Designing a nanobody against hemerythrin subunit A

The target is hemerythrin subunit A from Sipunculus nudus: MPFPVPDPFVWDTSFQVFYFELDEKHRGIFQALFALGNDNNPSNLKLLYRVTANHFAEEEGFMQTANYGGYRSHKVLHEDFLAKLRSFKAPVPDKDVYFAKDWLVQHIKTIDFKYKNLL

The starting binder is a nanobody, numbered sequentially along its chain: EVQLLESGGGEVQPGGSLRLSCAASGFTDDINRMSWYRQAPGKQREWVSTIFTFGSKLYAESVKGRFTISRDNAKNTLYLQMSSLRAEDTAVYYCATLAFGYIRGRLVVREYWGQGTLVTVKP

The two are predicted to dock like this:
């Protein structure tokens, strides 16, 4: 079931995973993608990469502490996305900005939602 | 004209395997992602699996470990390798594509669907 990409691209409660720290970092990624879409420059691209990588590290840490069974497969998805972000050069084409938004939406609502109440 | 044509459906015994194909044609712009969905009789359509153009793959929990999605970019063909099939996998399987286009220089995103292919897992 494809989930719609919000326009404007703003976090809302439909994305909650109900771990304060993870929800806050999800908001940060939404903010970084929104900023890149509005001001498409190397600084905003670097910010997007940093906030995304930091969130993935924290999220993986939660999974490891909880001995979450989906940890390894989840981490592979994170690594693939970070590699894709590293391949971007500002100004990032509109298609690639949309791709990153769409990936994040599908990832949160199909993959992150699986760890609700298990971390 | 944009077309998605599924094939490979059929009848199979429990525990059996099938490989579905979806041939994509007529696309003039980049494809963002391709997906498989299924609809069992009397139920709503449900997502099965997605592959992004860079190769990252997502699976619904009900099929994880049993189904493998793949894509041949040169042939613009999506595959779903299904194994360890169960009665609850009986459904019409649909291919869907999220693709980019432009109208007056503005990026638009469009979703295209195939007609479906029936998979029946016999008792």
């Amino acid at each position: 079931m494809p989930f719609p990409v919000p326009d404007p691209f703003v976090w809302d409660t439909s994305f909650q995973v109900f771990y304060f720290e993870l929800d806050e970092k999800h908001r940060g990624i939404f903010q970084a993608l929104f900023a890149l879409g509005n001001d498409n420059n190397p600084s905003n691209l670097k910010l997007l990469y940093r906030v995304t990588a930091n969130h993935f590290a924290e999220e993986e840490g939660f999974m490891q502490t909880a001995n979450y069974g989906g940890y390894r497969s989840h981490k592979v998805l994170h690594e693939d996305f970070l590699a894709k972000l590293r391949s971007f050069k500002a100004p990032v084409p509109d298609k690639d900005v949309y791709f990153a938004k769409d990936w994040l939406v599908q990832h949160i609502k199909t993959i992150d939602f699986k760890y609700k109440n298990l971390l | 004209e944009v077309q998605l044509l599924e094939s490979g459906g059929g009848e199979v015994q429990p525990g059996g395997s099938l490989r579905l194909s979806c041939a994509a044609s007529g696309f003039t712009d980049d494809i963002n992602r391709m997906s498989w969905y299924r609809q069992a009789p009397g139920k709503q359509r449900e997502w099965v699996s997605t592959i992004f153009t860079f190769g990252s793959k997502l699976y619904a929990e009900s099929v994880k470990g049993r189904f493998t999605i793949s894509r041949d970019n040169a042939k613009n063909t999506l595959y779903l390798q299904m194994s360890s099939l169960r009665a609850e996998d009986t459904a019409v399987y649909y291919c869907a594509t999220l693709a980019f286009g432009y109208i007056r220089g503005r990026l638009v995103v469009r979703e295209y669907w195939g007609q479906g292919t029936l998979v029946t897992v016999k008792p």

All structures and substitution effects described here are computed predictions, not measurements.

What happens if the binder's tyrosine 102, a CDR3 residue that grazes target Lys95, changes to aspartate?

Result: Predicted affinity falls, so the starting design remains the reference, the best design so far. The aspartate finds no steady partner, and contacts shift elsewhere. An acid might seem suited to the lysine, but the target's neighboring Asp94 may repel it.

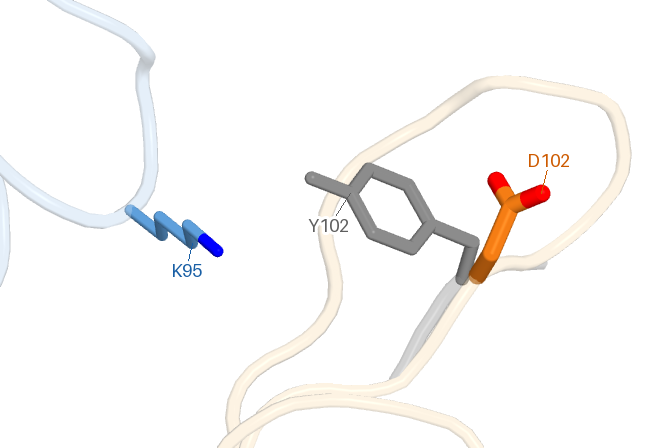
Binder tyrosine 102 to aspartate near target Lys95, with the old side chain gray, the new one orange and target residues blue. Each close-up shows one of several predicted models, with close polar atoms joined by dashes; the description keeps to bonds found in a majority of the models.

Also in CDR3, the binder's Leu107 rests against target Asp94 and Lys95. How does leucine 107 to asparagine fare?

Result: The substitution is predicted to destabilize the complex and is dropped. The mutant cannot be placed reliably on the target. Leucine may suit this spot because even charged residues offer carbon atoms to lean on.

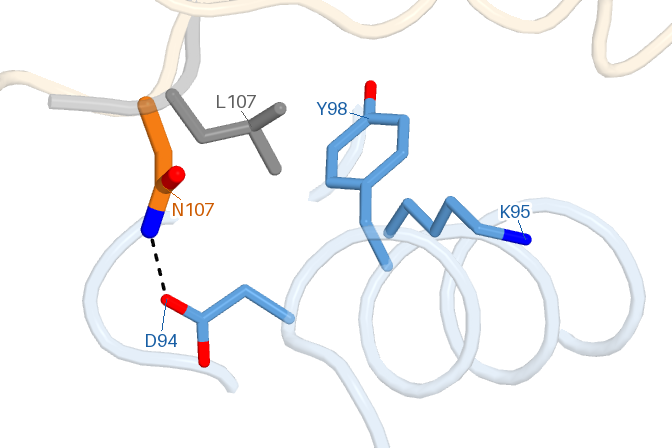
Binder leucine 107 to asparagine, with target Asp94, Lys95 and Tyr98.

In CDR2, Phe52 lies against target Trp103. What comes of adding a hydroxyl, changing phenylalanine 52 to tyrosine?

Result: The predicted effect is negative, and phenylalanine stays. Tyrosine touches target Phe99 as well as Trp103, but binder Asn32 loses its hydrogen bond to target Asp102, and binder Arg33 its packing there. Those losses may outweigh the gains.

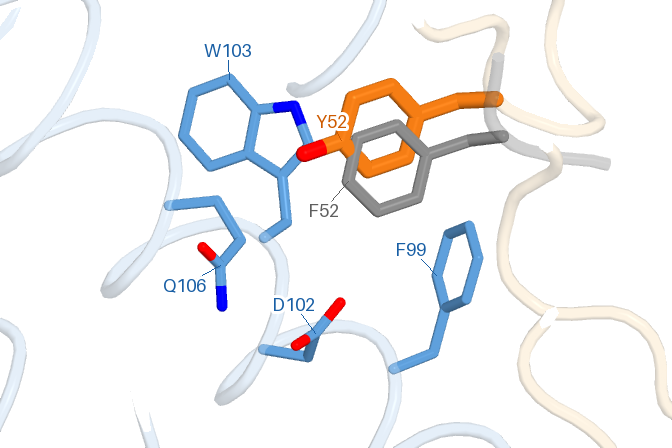
Binder phenylalanine 52 to tyrosine, with target Phe99, Asp102, Trp103 and Gln106.

Asn32 in CDR1 touches target Phe99 and hydrogen-bonds to target Asp102. What does asparagine 32 to tyrosine do?

Result: Predicted affinity is about the same, and the reference stands. Tyrosine keeps the hydrogen bond and spreads over target Tyr98, Phe99 and Asp102, while binder Phe52 loses contact with target Trp103. Gains and losses may cancel.

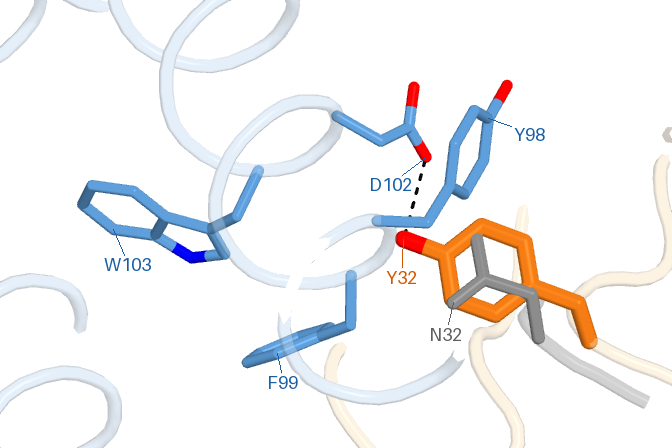
Binder asparagine 32 to tyrosine, with target Tyr98, Phe99, Asp102 and Trp103.

Ser56 in CDR2 only brushes target Leu77, Asp80 and Trp103. What follows from changing serine 56 to glycine?

Result: This is predicted to be harmful, so serine stays. No dependable binding arrangement emerges to explain why, though glycine could make the loop too flexible.

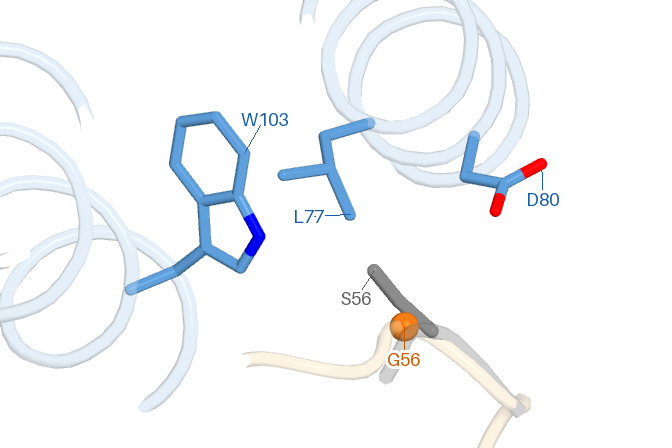
Binder serine 56 to glycine, with target Leu77, Asp80 and Trp103.

Back where the binder's Phe52 meets target Trp103, what is the effect of phenylalanine 52 to tryptophan?

Result: Predicted affinity rises sharply, and this mutant becomes the reference. Tryptophan lies across target Phe99, Asp102, Trp103 and Gln106 and hydrogen-bonds to that aspartate. Elsewhere, binder Asp29 gains a salt bridge to target Lys95. The broad ring plausibly fits this helical surface in a way tyrosine does not, and may help the whole binder settle.

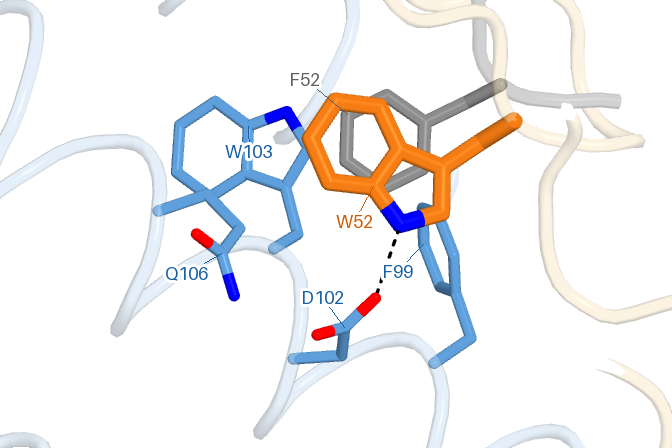
Binder phenylalanine 52 to tryptophan, with target Phe99, Asp102, Trp103 and Gln106.

The binder's Tyr102 now sits against target Asp94 and Lys95, with a hydrogen bond to the former. How does the complex respond to tyrosine 102 to arginine?

Result: The substitution is predicted to stabilize the complex and joins Trp52 in the reference. Arginine forms a salt bridge with target Asp94, despite the like charge of Lys95 nearby. Together with the aspartate mutant, this suggests that Asp94 sets the charge preference here.

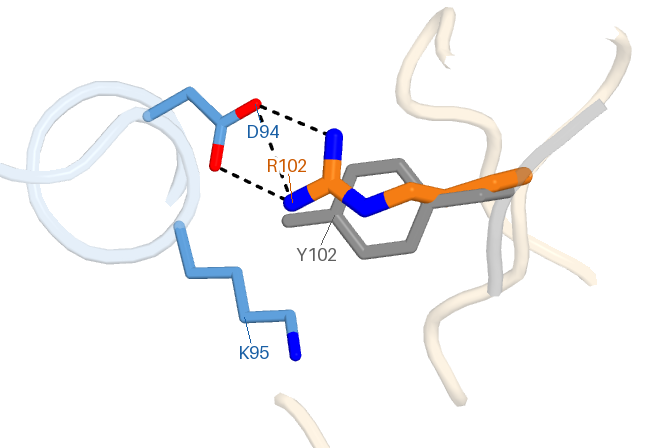
Binder tyrosine 102 to arginine, with target Asp94 and Lys95.

Lys57 in CDR2 scarcely reaches target Leu77. What about lysine 57 to isoleucine?

Result: The change is predicted to be harmless but no help, and it is not kept. Isoleucine makes equally marginal contact, so this position probably contributes little.

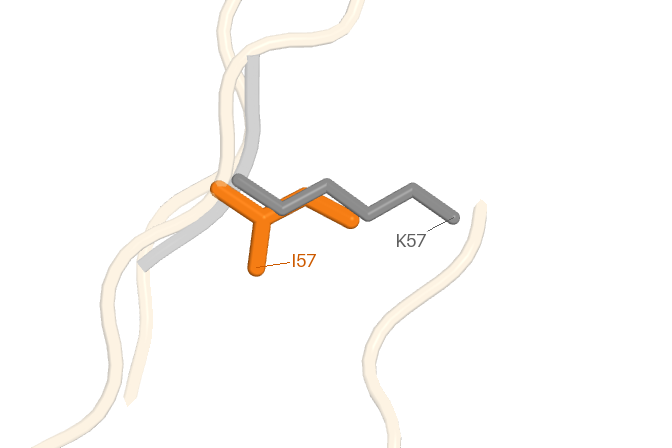
Binder lysine 57 to isoleucine, with no target residue close enough to draw.

Asp30 in CDR1 presses against target Lys95 and forms a salt bridge with it. What happens on changing aspartate 30 to tryptophan?

Result: Predicted affinity falls steeply, and the mutant is discarded. Tryptophan makes no lasting target contact, and binder Asp29 also loses its bridge to Lys95. Charge pairing with this target lysine appears to be an important anchor.

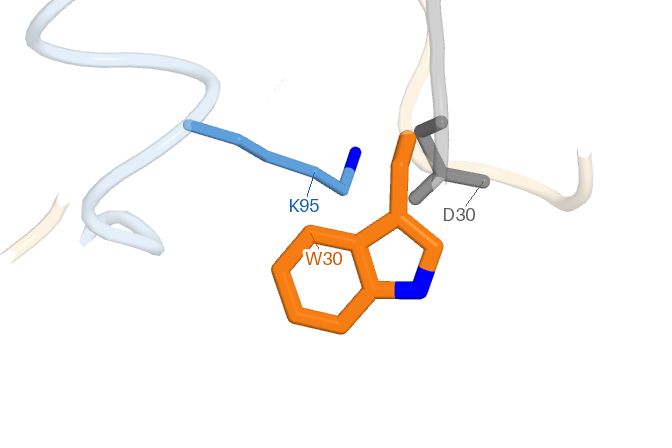
Binder aspartate 30 to tryptophan, with target Lys95.

In the current reference, binder Ser56 skims target Asp80, Phe99 and Trp103. How does serine 56 to threonine compare?

Result: The predicted effect is neutral, and serine is retained. Threonine hydrogen-bonds to target Asp80, while binder Trp52 loses its packing against target Asp102. A new hydrogen bond need not improve a design when other contacts shift with it.

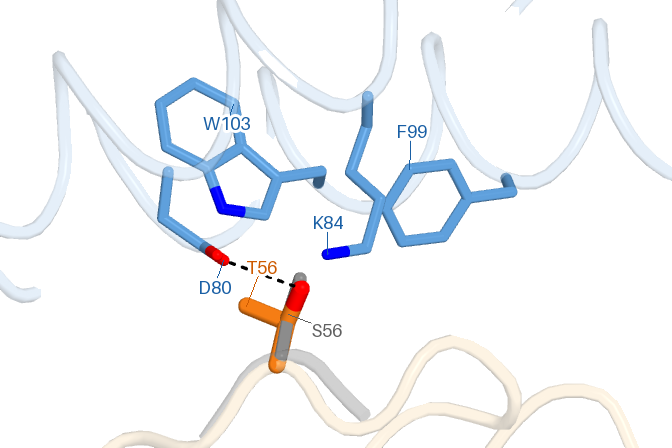
Binder serine 56 to threonine, with target Asp80, Lys84, Phe99 and Trp103.

The binder's Trp52 covers target Phe99, Asp102, Trp103 and Gln106 and hydrogen-bonds to the aspartate. With binder Arg102 present, what does reverting tryptophan 52 to phenylalanine do?

Result: Predicted affinity hardly moves, and the reference keeps tryptophan. Phenylalanine lacks the hydrogen bond but now reaches target Phe99 and Gln106 as well as Trp103, its only partner at the start. Covering this patch may matter more than the bond, though the contacts do not fully explain why the earlier gain is so large.

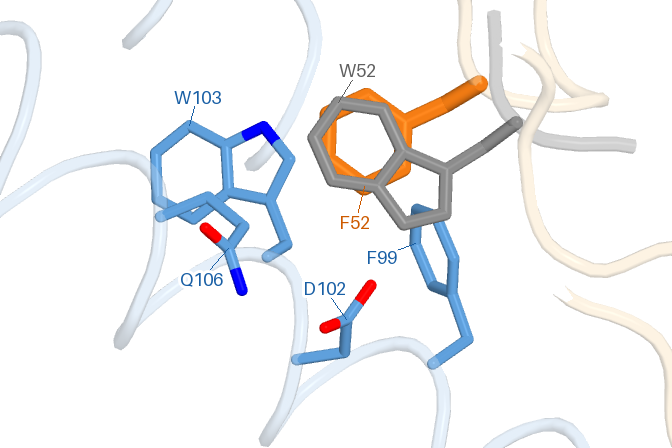
Binder tryptophan 52 to phenylalanine, with target Phe99, Asp102, Trp103 and Gln106.

Phe54 in CDR2 leans on target Lys84, Asp96 and Phe99. What comes of phenylalanine 54 to lysine?

Result: This is predicted to be helpful, and Lys54 enters the reference. It still touches target Lys84 and Phe99 and makes a salt bridge with target Asp96. Its long carbon chain likely replaces some of the ring's packing while delivering a complementary charge.

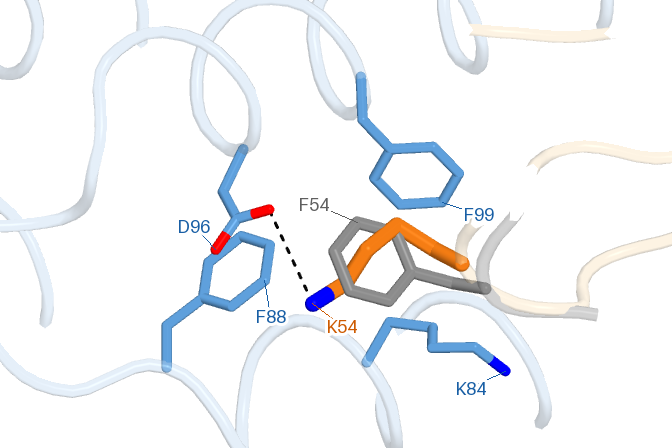
Binder phenylalanine 54 to lysine, with target Lys84, Phe88, Asp96 and Phe99.

Next door, binder Gly55 makes glancing contact with target Lys84. What is the effect of glycine 55 to aspartate?

Result: The substitution is predicted to destabilize the complex severely and is rejected. The aspartate only grazes target Asp80, and salt bridges are lost between binder Lys54 and target Asp96 and between binder Asp29 and target Lys95. Repulsion from the target's acids could be responsible, or the turn may need glycine's backbone freedom.

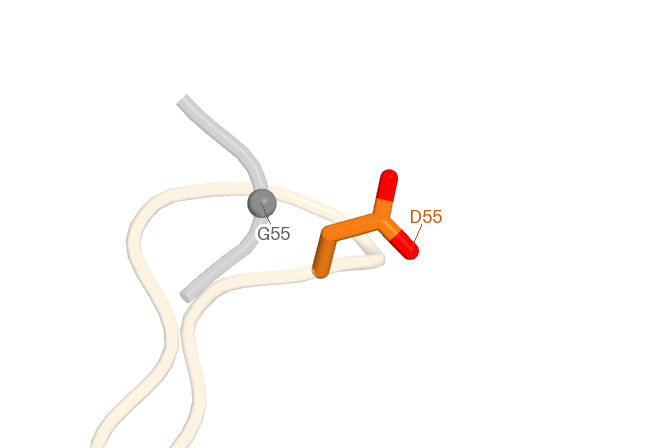
Binder glycine 55 to aspartate, with the old binder laid onto the new pose and no target residue near enough to draw.

Phe100 in CDR3 nestles against target Lys95 and Tyr98. How does phenylalanine 100 to lysine fare?

Result: The predicted effect is strongly negative, and phenylalanine stays. The mutant's placement is uncertain, but lysine would plausibly give up hydrophobic contact while putting a like charge beside target Lys95.

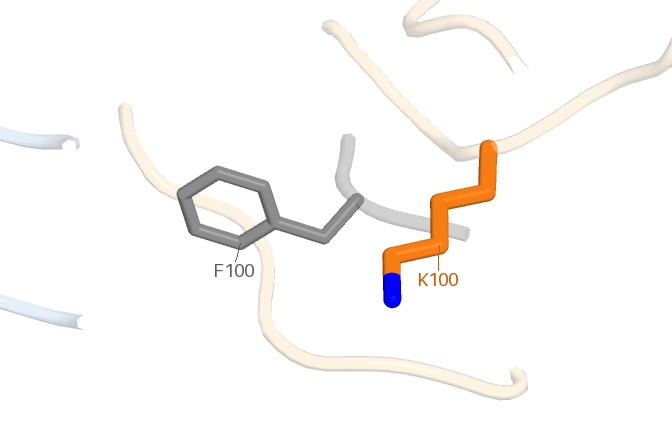
Binder phenylalanine 100 to lysine, with the old binder overlaid on the new pose and no target residue in drawing range.

At the same contact with target Lys95 and Tyr98, what about changing the binder's phenylalanine 100 to isoleucine?

Result: Predicted affinity holds roughly level, leaving the reference unchanged. Isoleucine touches the same target residues, with some reshuffling elsewhere. The position seems to need a hydrophobic side chain, though not necessarily a ring.

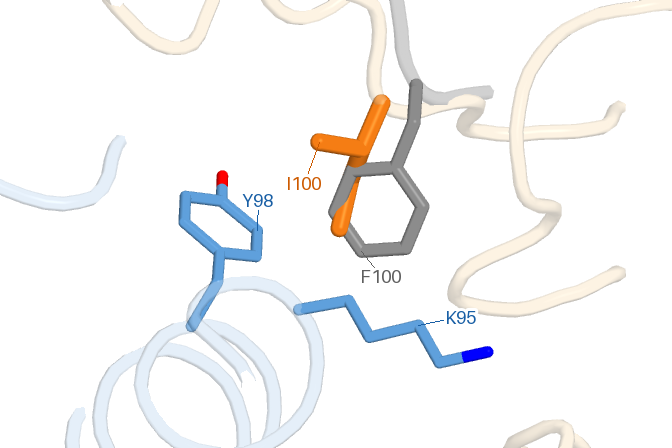
Binder phenylalanine 100 to isoleucine, with target Lys95 and Tyr98.

Arg33 in CDR1 lies against target Asp102 and forms a salt bridge with it. What follows from arginine 33 to leucine?

Result: The change is predicted to be very harmful, so arginine is kept. The mutant has no trustworthy position on the target. Leucine cannot pair with an acid, which suggests that the bridge helps hold the binder at this site.

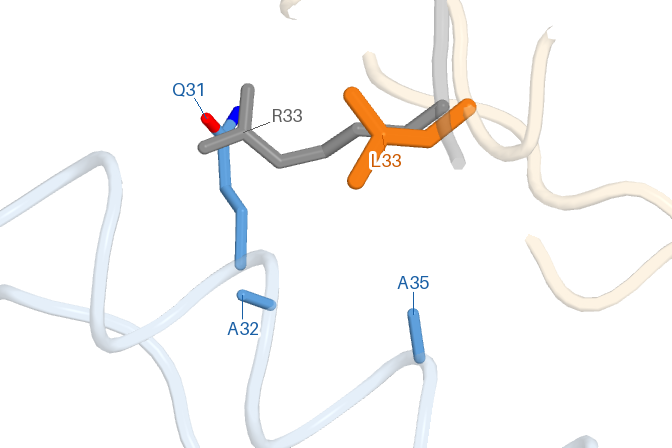
Binder arginine 33 to leucine, with the old binder laid onto the new pose and target Gln31, Ala32 and Ala35 drawn.

The best design overall combines phenylalanine 52 to tryptophan, phenylalanine 54 to lysine and tyrosine 102 to arginine. Its interface is modelled with confidence, and its predicted affinity is far above that of the starting design.

Its sequence is: EVQLLESGGGEVQPGGSLRLSCAASGFTDDINRMSWYRQAPGKQREWVSTIWTKGSKLYAESVKGRFTISRDNAKNTLYLQMSSLRAEDTAVYYCATLAFGRIRGRLVVREYWGQGTLVTVKP

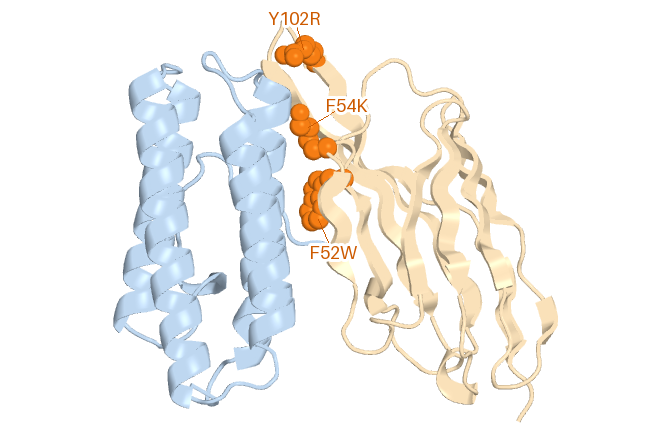
The whole final complex, with the target pale blue, the binder pale orange and the substituted side chains as orange spheres.

Against this target, the predictions favor a binder that covers the aromatic helical surface of Tyr98, Phe99 and Trp103 and pairs with the charges around it. For packing, they favor tryptophan at binder position 52, where phenylalanine is comparable once Arg102 is present, phenylalanine or isoleucine at 100, and leucine at 107. For charge pairing, they favor binder Asp29 and Asp30 facing target Lys95, binder Arg33 facing target Asp102, binder Lys54 facing target Asp96, and binder Arg102 facing target Asp94.

The predictions tolerate tyrosine at binder position 32, threonine at 56 and isoleucine at 57. They weigh most heavily against replacing the charges at 30 or 33 with hydrophobic side chains, putting lysine at 100, or exchanging Gly55 for aspartate. They also disfavor tyrosine at 52, glycine at 56, aspartate at 102 and asparagine at 107.